# Designing a minibinder for a Brachybacterium DUF3263 protein

The surface this binder covers is a mostly helical patch on a DUF3263 domain-containing protein from Brachybacterium. A tyrosine and two valines offer nonpolar packing, with a lysine and an asparagine alongside.

The target sequence: MSDTSLPGPQGALSERDRQILALESRTFRYVGAKERAIREEIGISKVAYYVRLNALLDEPAALRAAPSVVHRLRGRRTSEHGPASADGSGQVA

The starting minibinder, 91 residues long: SLLNAKNPSKKELLILYKKYKDYLWTARIAFEQQPEVVEEIFAEMGLGIDVIIQLLKFMKENYITEKLNKKAMKKLIKRAKKYRKKLRAAQ

Here is the predicted structure of the unmutated complex.
């Protein structure tokens, strides 16, 4: 409850990171239910949530903690899905 | 200055892209699954919507190579232009 969302020393997931991944495994009954859960259960803005979720999909610790969620969400991304992947391998003339 | 530039240079766009790339890529990802969040991401960036549209075009031309992904970026840019129209109607 009083634990802040700081990452651990070894790149371990914060409590907030685990909350984000757990929420991605849930289904929501009505429009706006996910937004309400983000605000009320995690306590962050919708934008902060999605910015952190995107970063988490590239973290090895997230893949270890929630492999089904991470694999599912990675599978929905294009091959050009973030600043790091766009910088590295897609340069064809 | 750069935050409100109507017509930023390529250098200025690169500076802004580097600063806002996580927001831009998050908007790209959100558009596919929860497109209603995209306008909130744009609002949180703190840039004029015309600058955001130029950043999305810059991203498409310089960081998106696959044809289907360029098509998806065109749709996101169209959504940003629709949002601009909505903002102007509210003035």
């Amino acid at each position: 409850m009083s634990d802040t969302s700081l990452p651990g020393p070894q790149g371990a997931l914060s409590e907030r990171d685990r909350q984000i991944l757990a929420l991605e495994s849930r289904t929501f009954r009505y429009v706006g239910a996910k937004e309400r859960a983000i605000r009320e259960e995690i306590g962050i803005s919708k934008v902060a949530y999605y910015v952190r979720l995107n970063a988490l999909l590239d973290e090895p610790a997230a893949l270890r903690a929630a492999p089904s969620v991470v694999h599912r969400l990675r599978g929905r991304r294009t091959s050009e899905h973030g600043p790091a992947s766009a910088d590295g391998s897609g340069q064809v003339a | 200055s750069l935050l409100n530039a109507k017509n930023p240079s390529k250098k200025e766009l690169l500076i802004l892209y580097k600063k806002y790339k996580d927001y831009l890529w998050t908007a790209r990802i959100a558009f596919e699954q929860q497109p209603e969040v995209v306008e909130e991401i744009f609002a949180e960036m703190g840039l004029g919507i015309d600058v955001i549209i130029q950043l999305l075009k810059f991203m498409k031309e310089n960081y998106i190579t696959e044809k289907l992904n360029k098509k998806a970026m065109k749709k996101l840019i169209k959504r940003a232009k629709k949002y601009r129209k909505k903002l102007r109607a509210a003035q």

At the start, T26 and I29 on the binder's first helix lie against target Y50, V51 and N54, and binder Q34 hydrogen bonds to that same tyrosine. On the binder's second helix, V37, E40, I41 and E44 cover target K46, V47 and Y50.

Each step makes one or two replacements in the reference, meaning the best design so far, and ranks the variant against it. The structures and effects on binding are all computed predictions, presumably sensible estimates, and none has been measured.

Step 1. Q: Binder I64 sits in a loop and has no lasting contact with the target. What does I64R do? A: Predicted affinity is about the same, so the starting design remains the reference. The arginine finds no steady partner either, which may explain the tolerance. Contacts appear elsewhere, including hydrogen bonds from binder R28 to the backbone of target R76 and from binder Q33 to target E24, without lifting the rank.

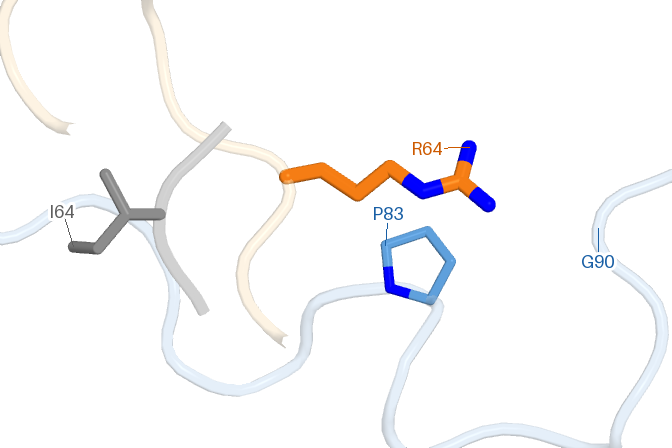
I64R near target P83 and G90, with the old side chain in gray, the new one in orange and target residues in blue. In every panel, a dashed line is a polar contact in that particular model; the discussion ignores those that don't recur across predictions.

Step 2. Q: E32, on the binder's first helix, only grazes target R76. What happens when E32R reverses its charge? A: The variant ranks higher and becomes the reference. R32 rests against target R76 even though both are positive. Binder I29 trades target N54 for L57, and the hydrogen bonds from binder R28 and Q33 seen in step 1 appear again. Arginines can stack their flat ends together, so packing may outweigh the repulsion here.

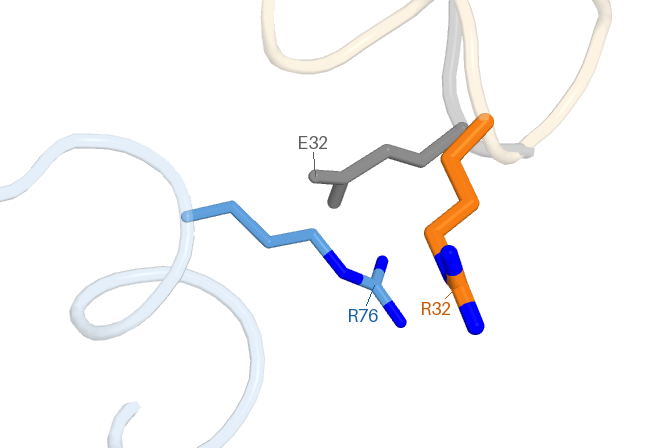
E32R beside target R76.

Step 3. Q: N62, on the binder's third helix, has no regular partner on the target. How does the aromatic replacement N62Y fare? A: It brings a large predicted loss and is set aside. The binder can no longer be placed on the target with confidence. Tyrosine is much bulkier than asparagine, but the contacts do not explain the result.

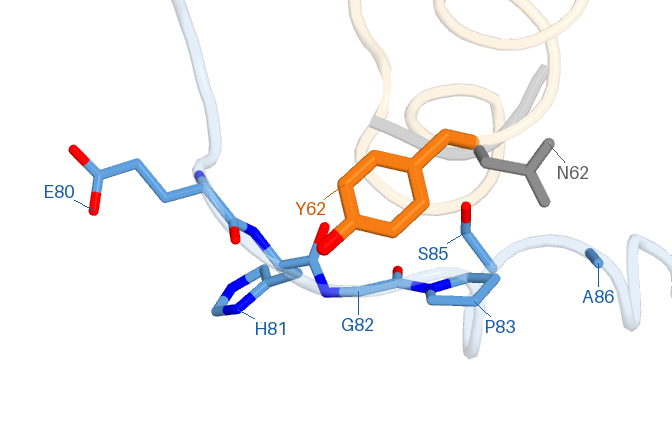
N62Y with target E80, H81, P83, S85 and A86.

Step 4. Q: Binder D22, on the first helix, brushes target N54, while binder Q34, in the following loop, lies against target K34 and hydrogen bonds to Y50. What comes of making D22N and Q34N together? A: Predicted affinity is higher, and both replacements are carried forward. N22 still only brushes target N54. The shorter N34 stays against target Y50 but moves its hydrogen bond to target E35, and binder Q33 gains one to target K34. This rearranged polar network may help, as may removing the charge at position 22; the two effects cannot be separated.

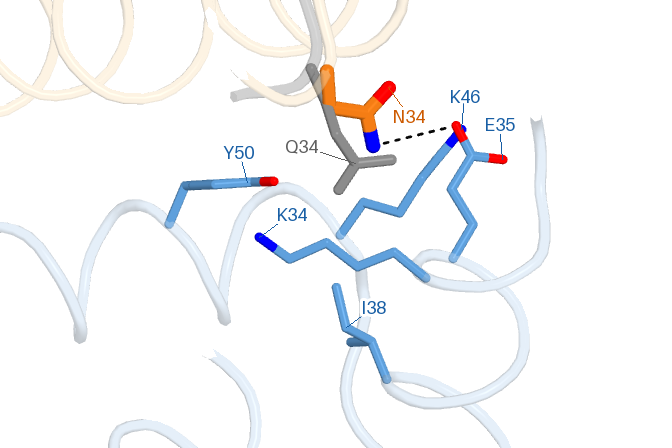
Q34N among target K34, E35, I38, K46 and Y50.

Step 5. Q: I41, on the binder's second helix, sits against target V47. What is the effect of trimming it by one carbon with I41V? A: The variant is expected to be a much weaker binder, so I41 stays. No reliable bound arrangement emerges. Isoleucine's extra reach probably completes a nonpolar contact with target V47 that valine cannot make as well.

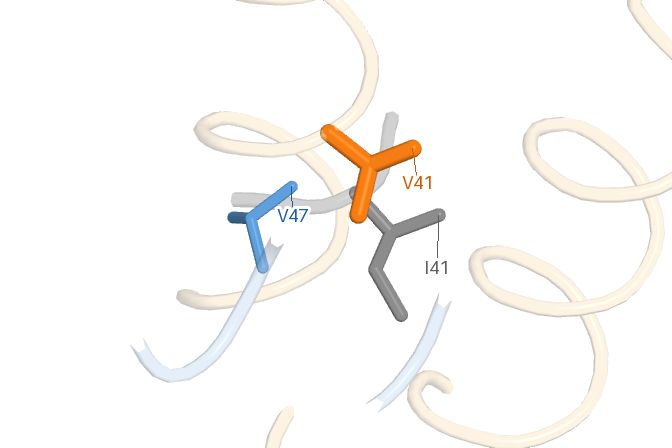
I41V opposite target V47.

Step 6. Q: Binder L14, early in the first helix, touches D87 near the end of the target chain. How does L14E compare? A: It ranks lower and is dropped. The glutamate has no steady target contact, and the binder shifts. Binder E36 is no longer close to the like-charged target E35, but any relief is evidently not enough. A negative side chain is plausibly a poor substitute for leucine beside an aspartate.

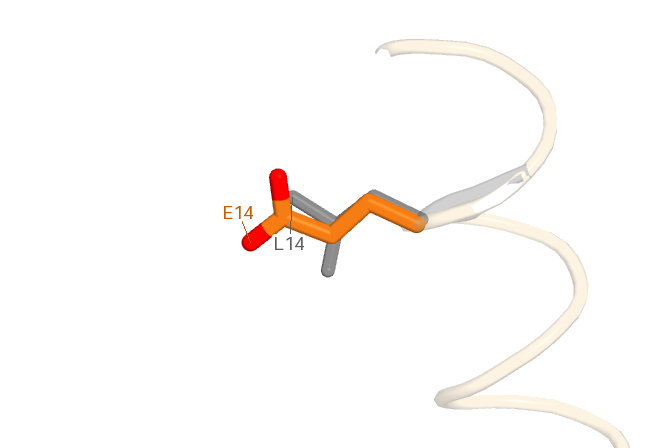
L14E on the binder, with no target residue close enough to be drawn.

Step 7. Q: T26, on the binder's first helix, rests on target Y50 and V51. What follows when T26V exchanges its hydroxyl for a methyl group? A: Predicted affinity is far lower, and the reference is unchanged. Valine touches target Y50, V51 and now N54, but the binder sits in a different arrangement. The slightly bulkier methyl may be hard to fit against this part of the target helix. Touching more residues need not mean fitting them better.

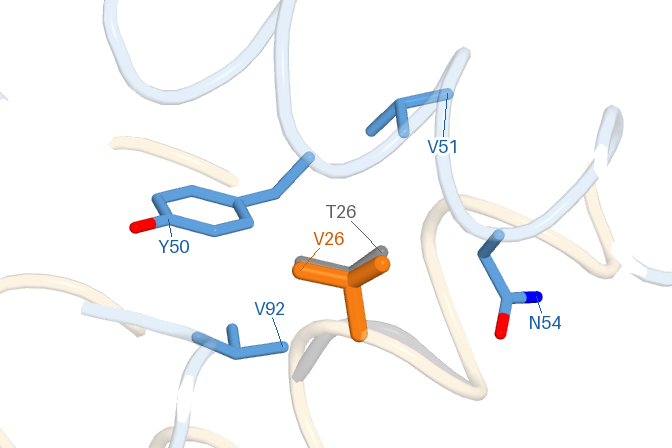
T26V with target Y50, V51, N54 and V92.

Step 8. Q: Back at binder L14, which contacts target D87, what does the neutral, polar replacement L14N do? A: The result is a predicted loss, so leucine is kept. Asparagine makes no lasting target contact, although binder W25 picks up one with target T78. Since glutamate and asparagine both rank lower, the loss of leucine's nonpolar bulk is a likelier explanation than charge alone.

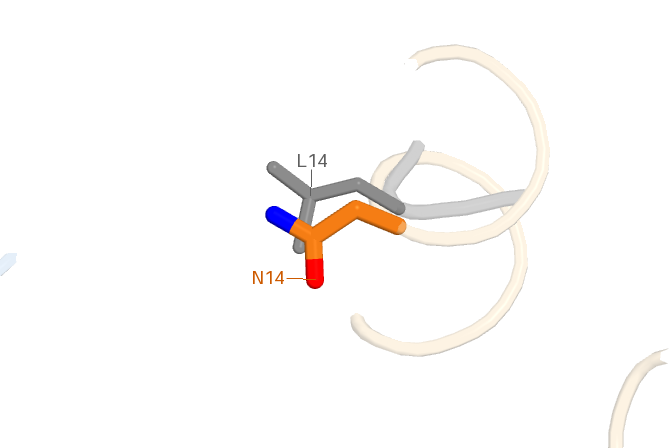
L14N on the binder, with no target residue near enough to show.

Step 9. Q: R28, on the binder's first helix, hydrogen bonds to the backbone of target R76. Where does the charge reversal R28E rank? A: Far lower than the reference, which keeps its arginine. The prediction settles on no trustworthy complex. Arginine can donate a hydrogen bond to a backbone carbonyl, whereas the shorter, negative glutamate cannot, so the replacement probably removes an anchor.

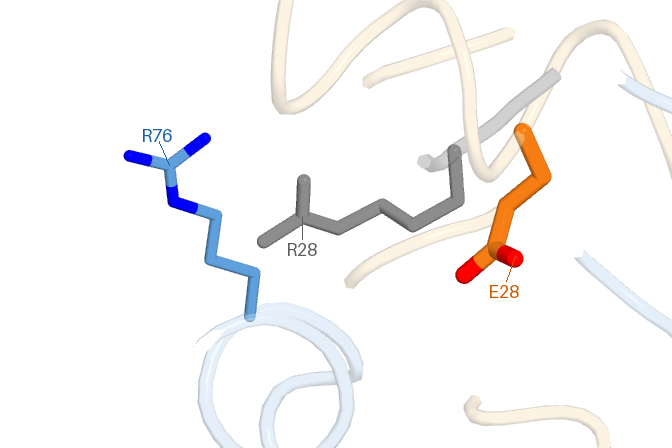
R28E next to target R76.

Step 10. Q: Binder R28 holds the backbone of target R76, and binder N62 now lightly touches target S85 and A86. What about R28D combined with N62S? A: The pair gives a large predicted loss, and neither replacement is kept. The binder's placement becomes uncertain. Aspartate at position 28 would have the same shortcoming as glutamate, which could be enough to explain this, but the part played by N62S is unknown.

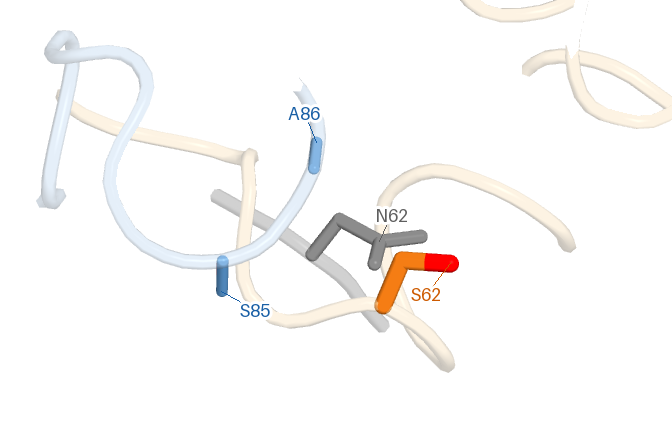
N62S near target S85 and A86.

Step 11. Q: In a binder loop, I64 now skims target S79 and T78, and its neighbor T65 leans on target E80. How do I64T and T65S fare together? A: This variant is expected to bind far more weakly, and the loop stays as it is. There is no dependable model of the complex to inspect. Both replacements remove nonpolar bulk, which might loosen the loop or its contacts, but neither can be singled out.

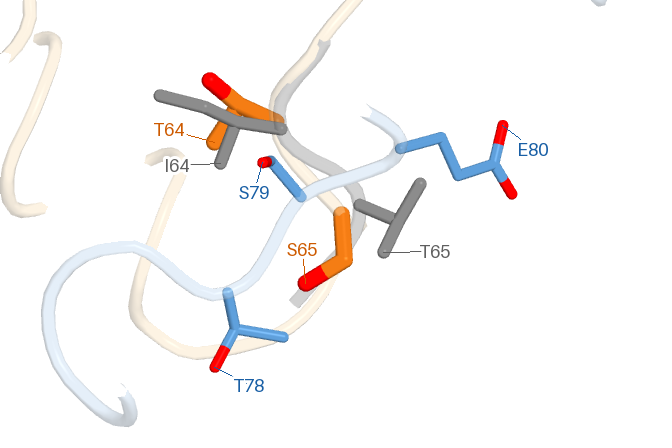
I64T and T65S with target T78, S79 and E80.

Step 12. Q: E40, on the binder's second helix, forms a salt bridge with target K46. What does E40W change? A: Predicted affinity falls sharply, so the glutamate remains. The variant has no well-defined position on the target. Tryptophan cannot supply a negative charge for the lysine, and its large ring may also be difficult to accommodate.

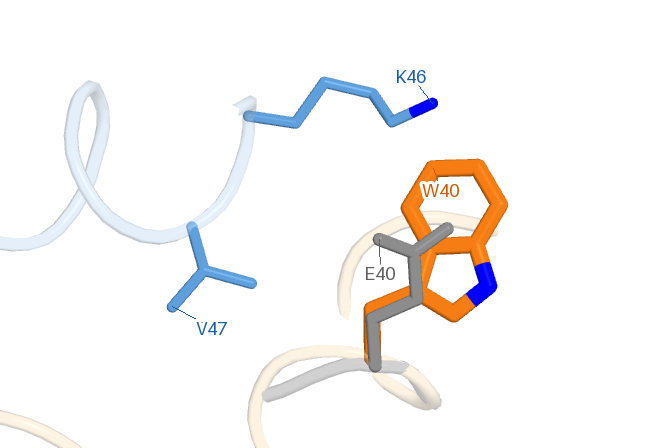
E40W beside target K46 and V47.

Step 13. Q: Binder T26 still lies against target Y50 and V51. What happens when T26G removes the side chain altogether? A: There is a predicted gain, and this variant becomes the reference. Glycine itself makes only slight contact with target Y50 and N54, but the binder shifts and its neighbors engage: binder N22 meets target A55, binder W25 meets target N54, and binder I29 meets target Y50. Glycine usually costs a helix some stability, yet here the space it leaves seems to let the helices settle together. That reading also fits the loss with valine.

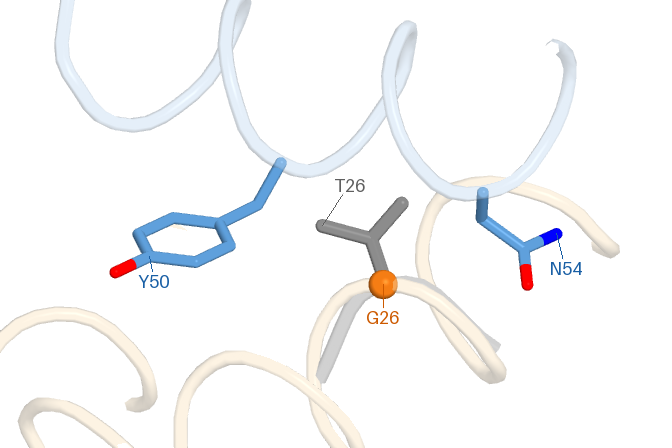
T26G facing target Y50 and N54.

Step 14. Q: One helical turn along, binder A30 sits against target Y50. What does adding a hydroxyl with A30S do? A: The variant ranks lower, and alanine is retained. Serine still touches target Y50, but binder R32 loses its packing against target R76, and binder Q33 loses both its hydrogen bond to target E24 and its packing against Y50. A slightly larger, polar group here appears to unsettle the neighboring contacts.

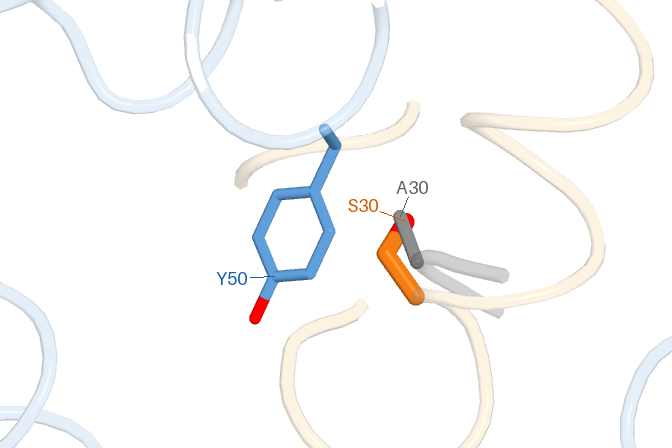
A30S against target Y50.

Step 15. Q: K21, on the binder's first helix, has only a glancing contact with target N54. How does K21H compare? A: Predicted affinity is essentially unchanged, and the reference keeps its lysine. Histidine touches target N54 just as lightly, suggesting that neither side chain contributes much to the interface.

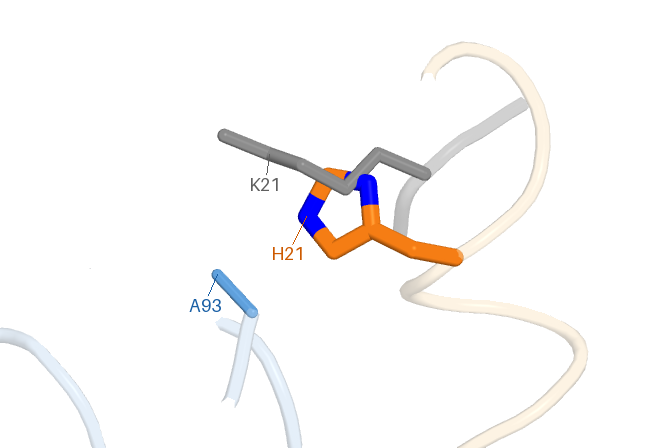
K21H with target A93.

Step 16. Q: N69, on the binder's fourth helix, just reaches target R76 and T78. What is the effect of N69T? A: The two designs rank about level, so the replacement is not carried forward. Threonine keeps the same faint contacts, and either small polar residue seems acceptable at this edge.

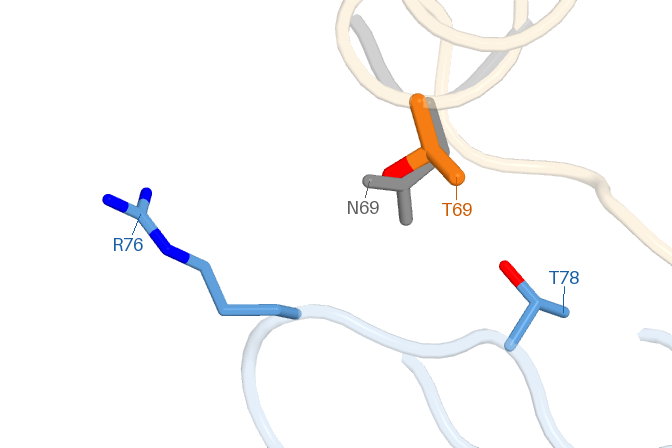
N69T near target R76 and T78.

The best design of the series is the reference from step 13, which carries D22N, T26G, E32R and Q34N. It ranks far higher than the start, and its interface is predicted with confidence.

Its sequence: SLLNAKNPSKKELLILYKKYKNYLWGARIAFRQNPEVVEEIFAEMGLGIDVIIQLLKFMKENYITEKLNKKAMKKLIKRAKKYRKKLRAAQ

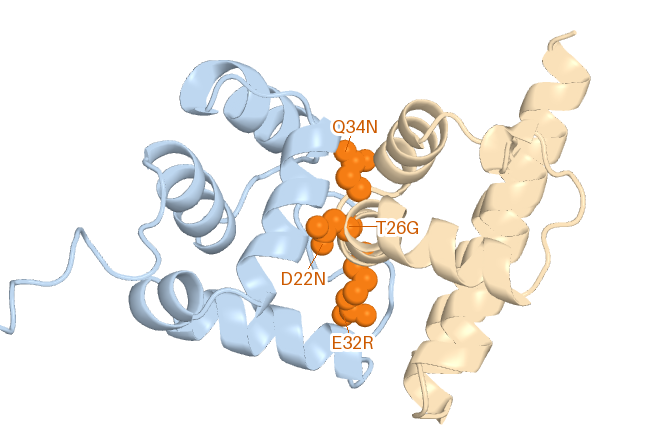
The whole final complex, with the target in pale blue, the binder in pale orange and the side chains that differ from the start as orange spheres.

So what does this target want from a binder? The predictions favor a helix lying close against target Y50 and N54, with glycine at binder position 26 and alanine at 30. Larger binder side chains pack around these small ones: Y23 on target V51, W25 on target N54 and R77, and I29 on target Y50, L53 and N54. On the binder's second helix, V37 covers target K46 and Y50, a full-length isoleucine at 41 joins E44 against target V47, and a glutamate at 40 pairs with target K46.

Around that core, the favored design uses arginines and neutral amides. Binder R28 bonds to the backbone of target R76, while binder R32 lies against the same residue. Binder Q33 hydrogen bonds to target E24, K34 and Y50. Binder N22 and N34, tested only together, bond to target N54 and E35 respectively.

The predictions argue against valine at binder position 26, serine at 30, an acidic residue at 28, a shorter side chain at 41, and trading the salt bridge at 40 for a bulky ring. Some peripheral replacements, at 21, 64 and 69, make little difference, but the binder's edges still need care: polar residues at 14, tyrosine at 62, and shrinking 64 and 65 together all lower predicted affinity.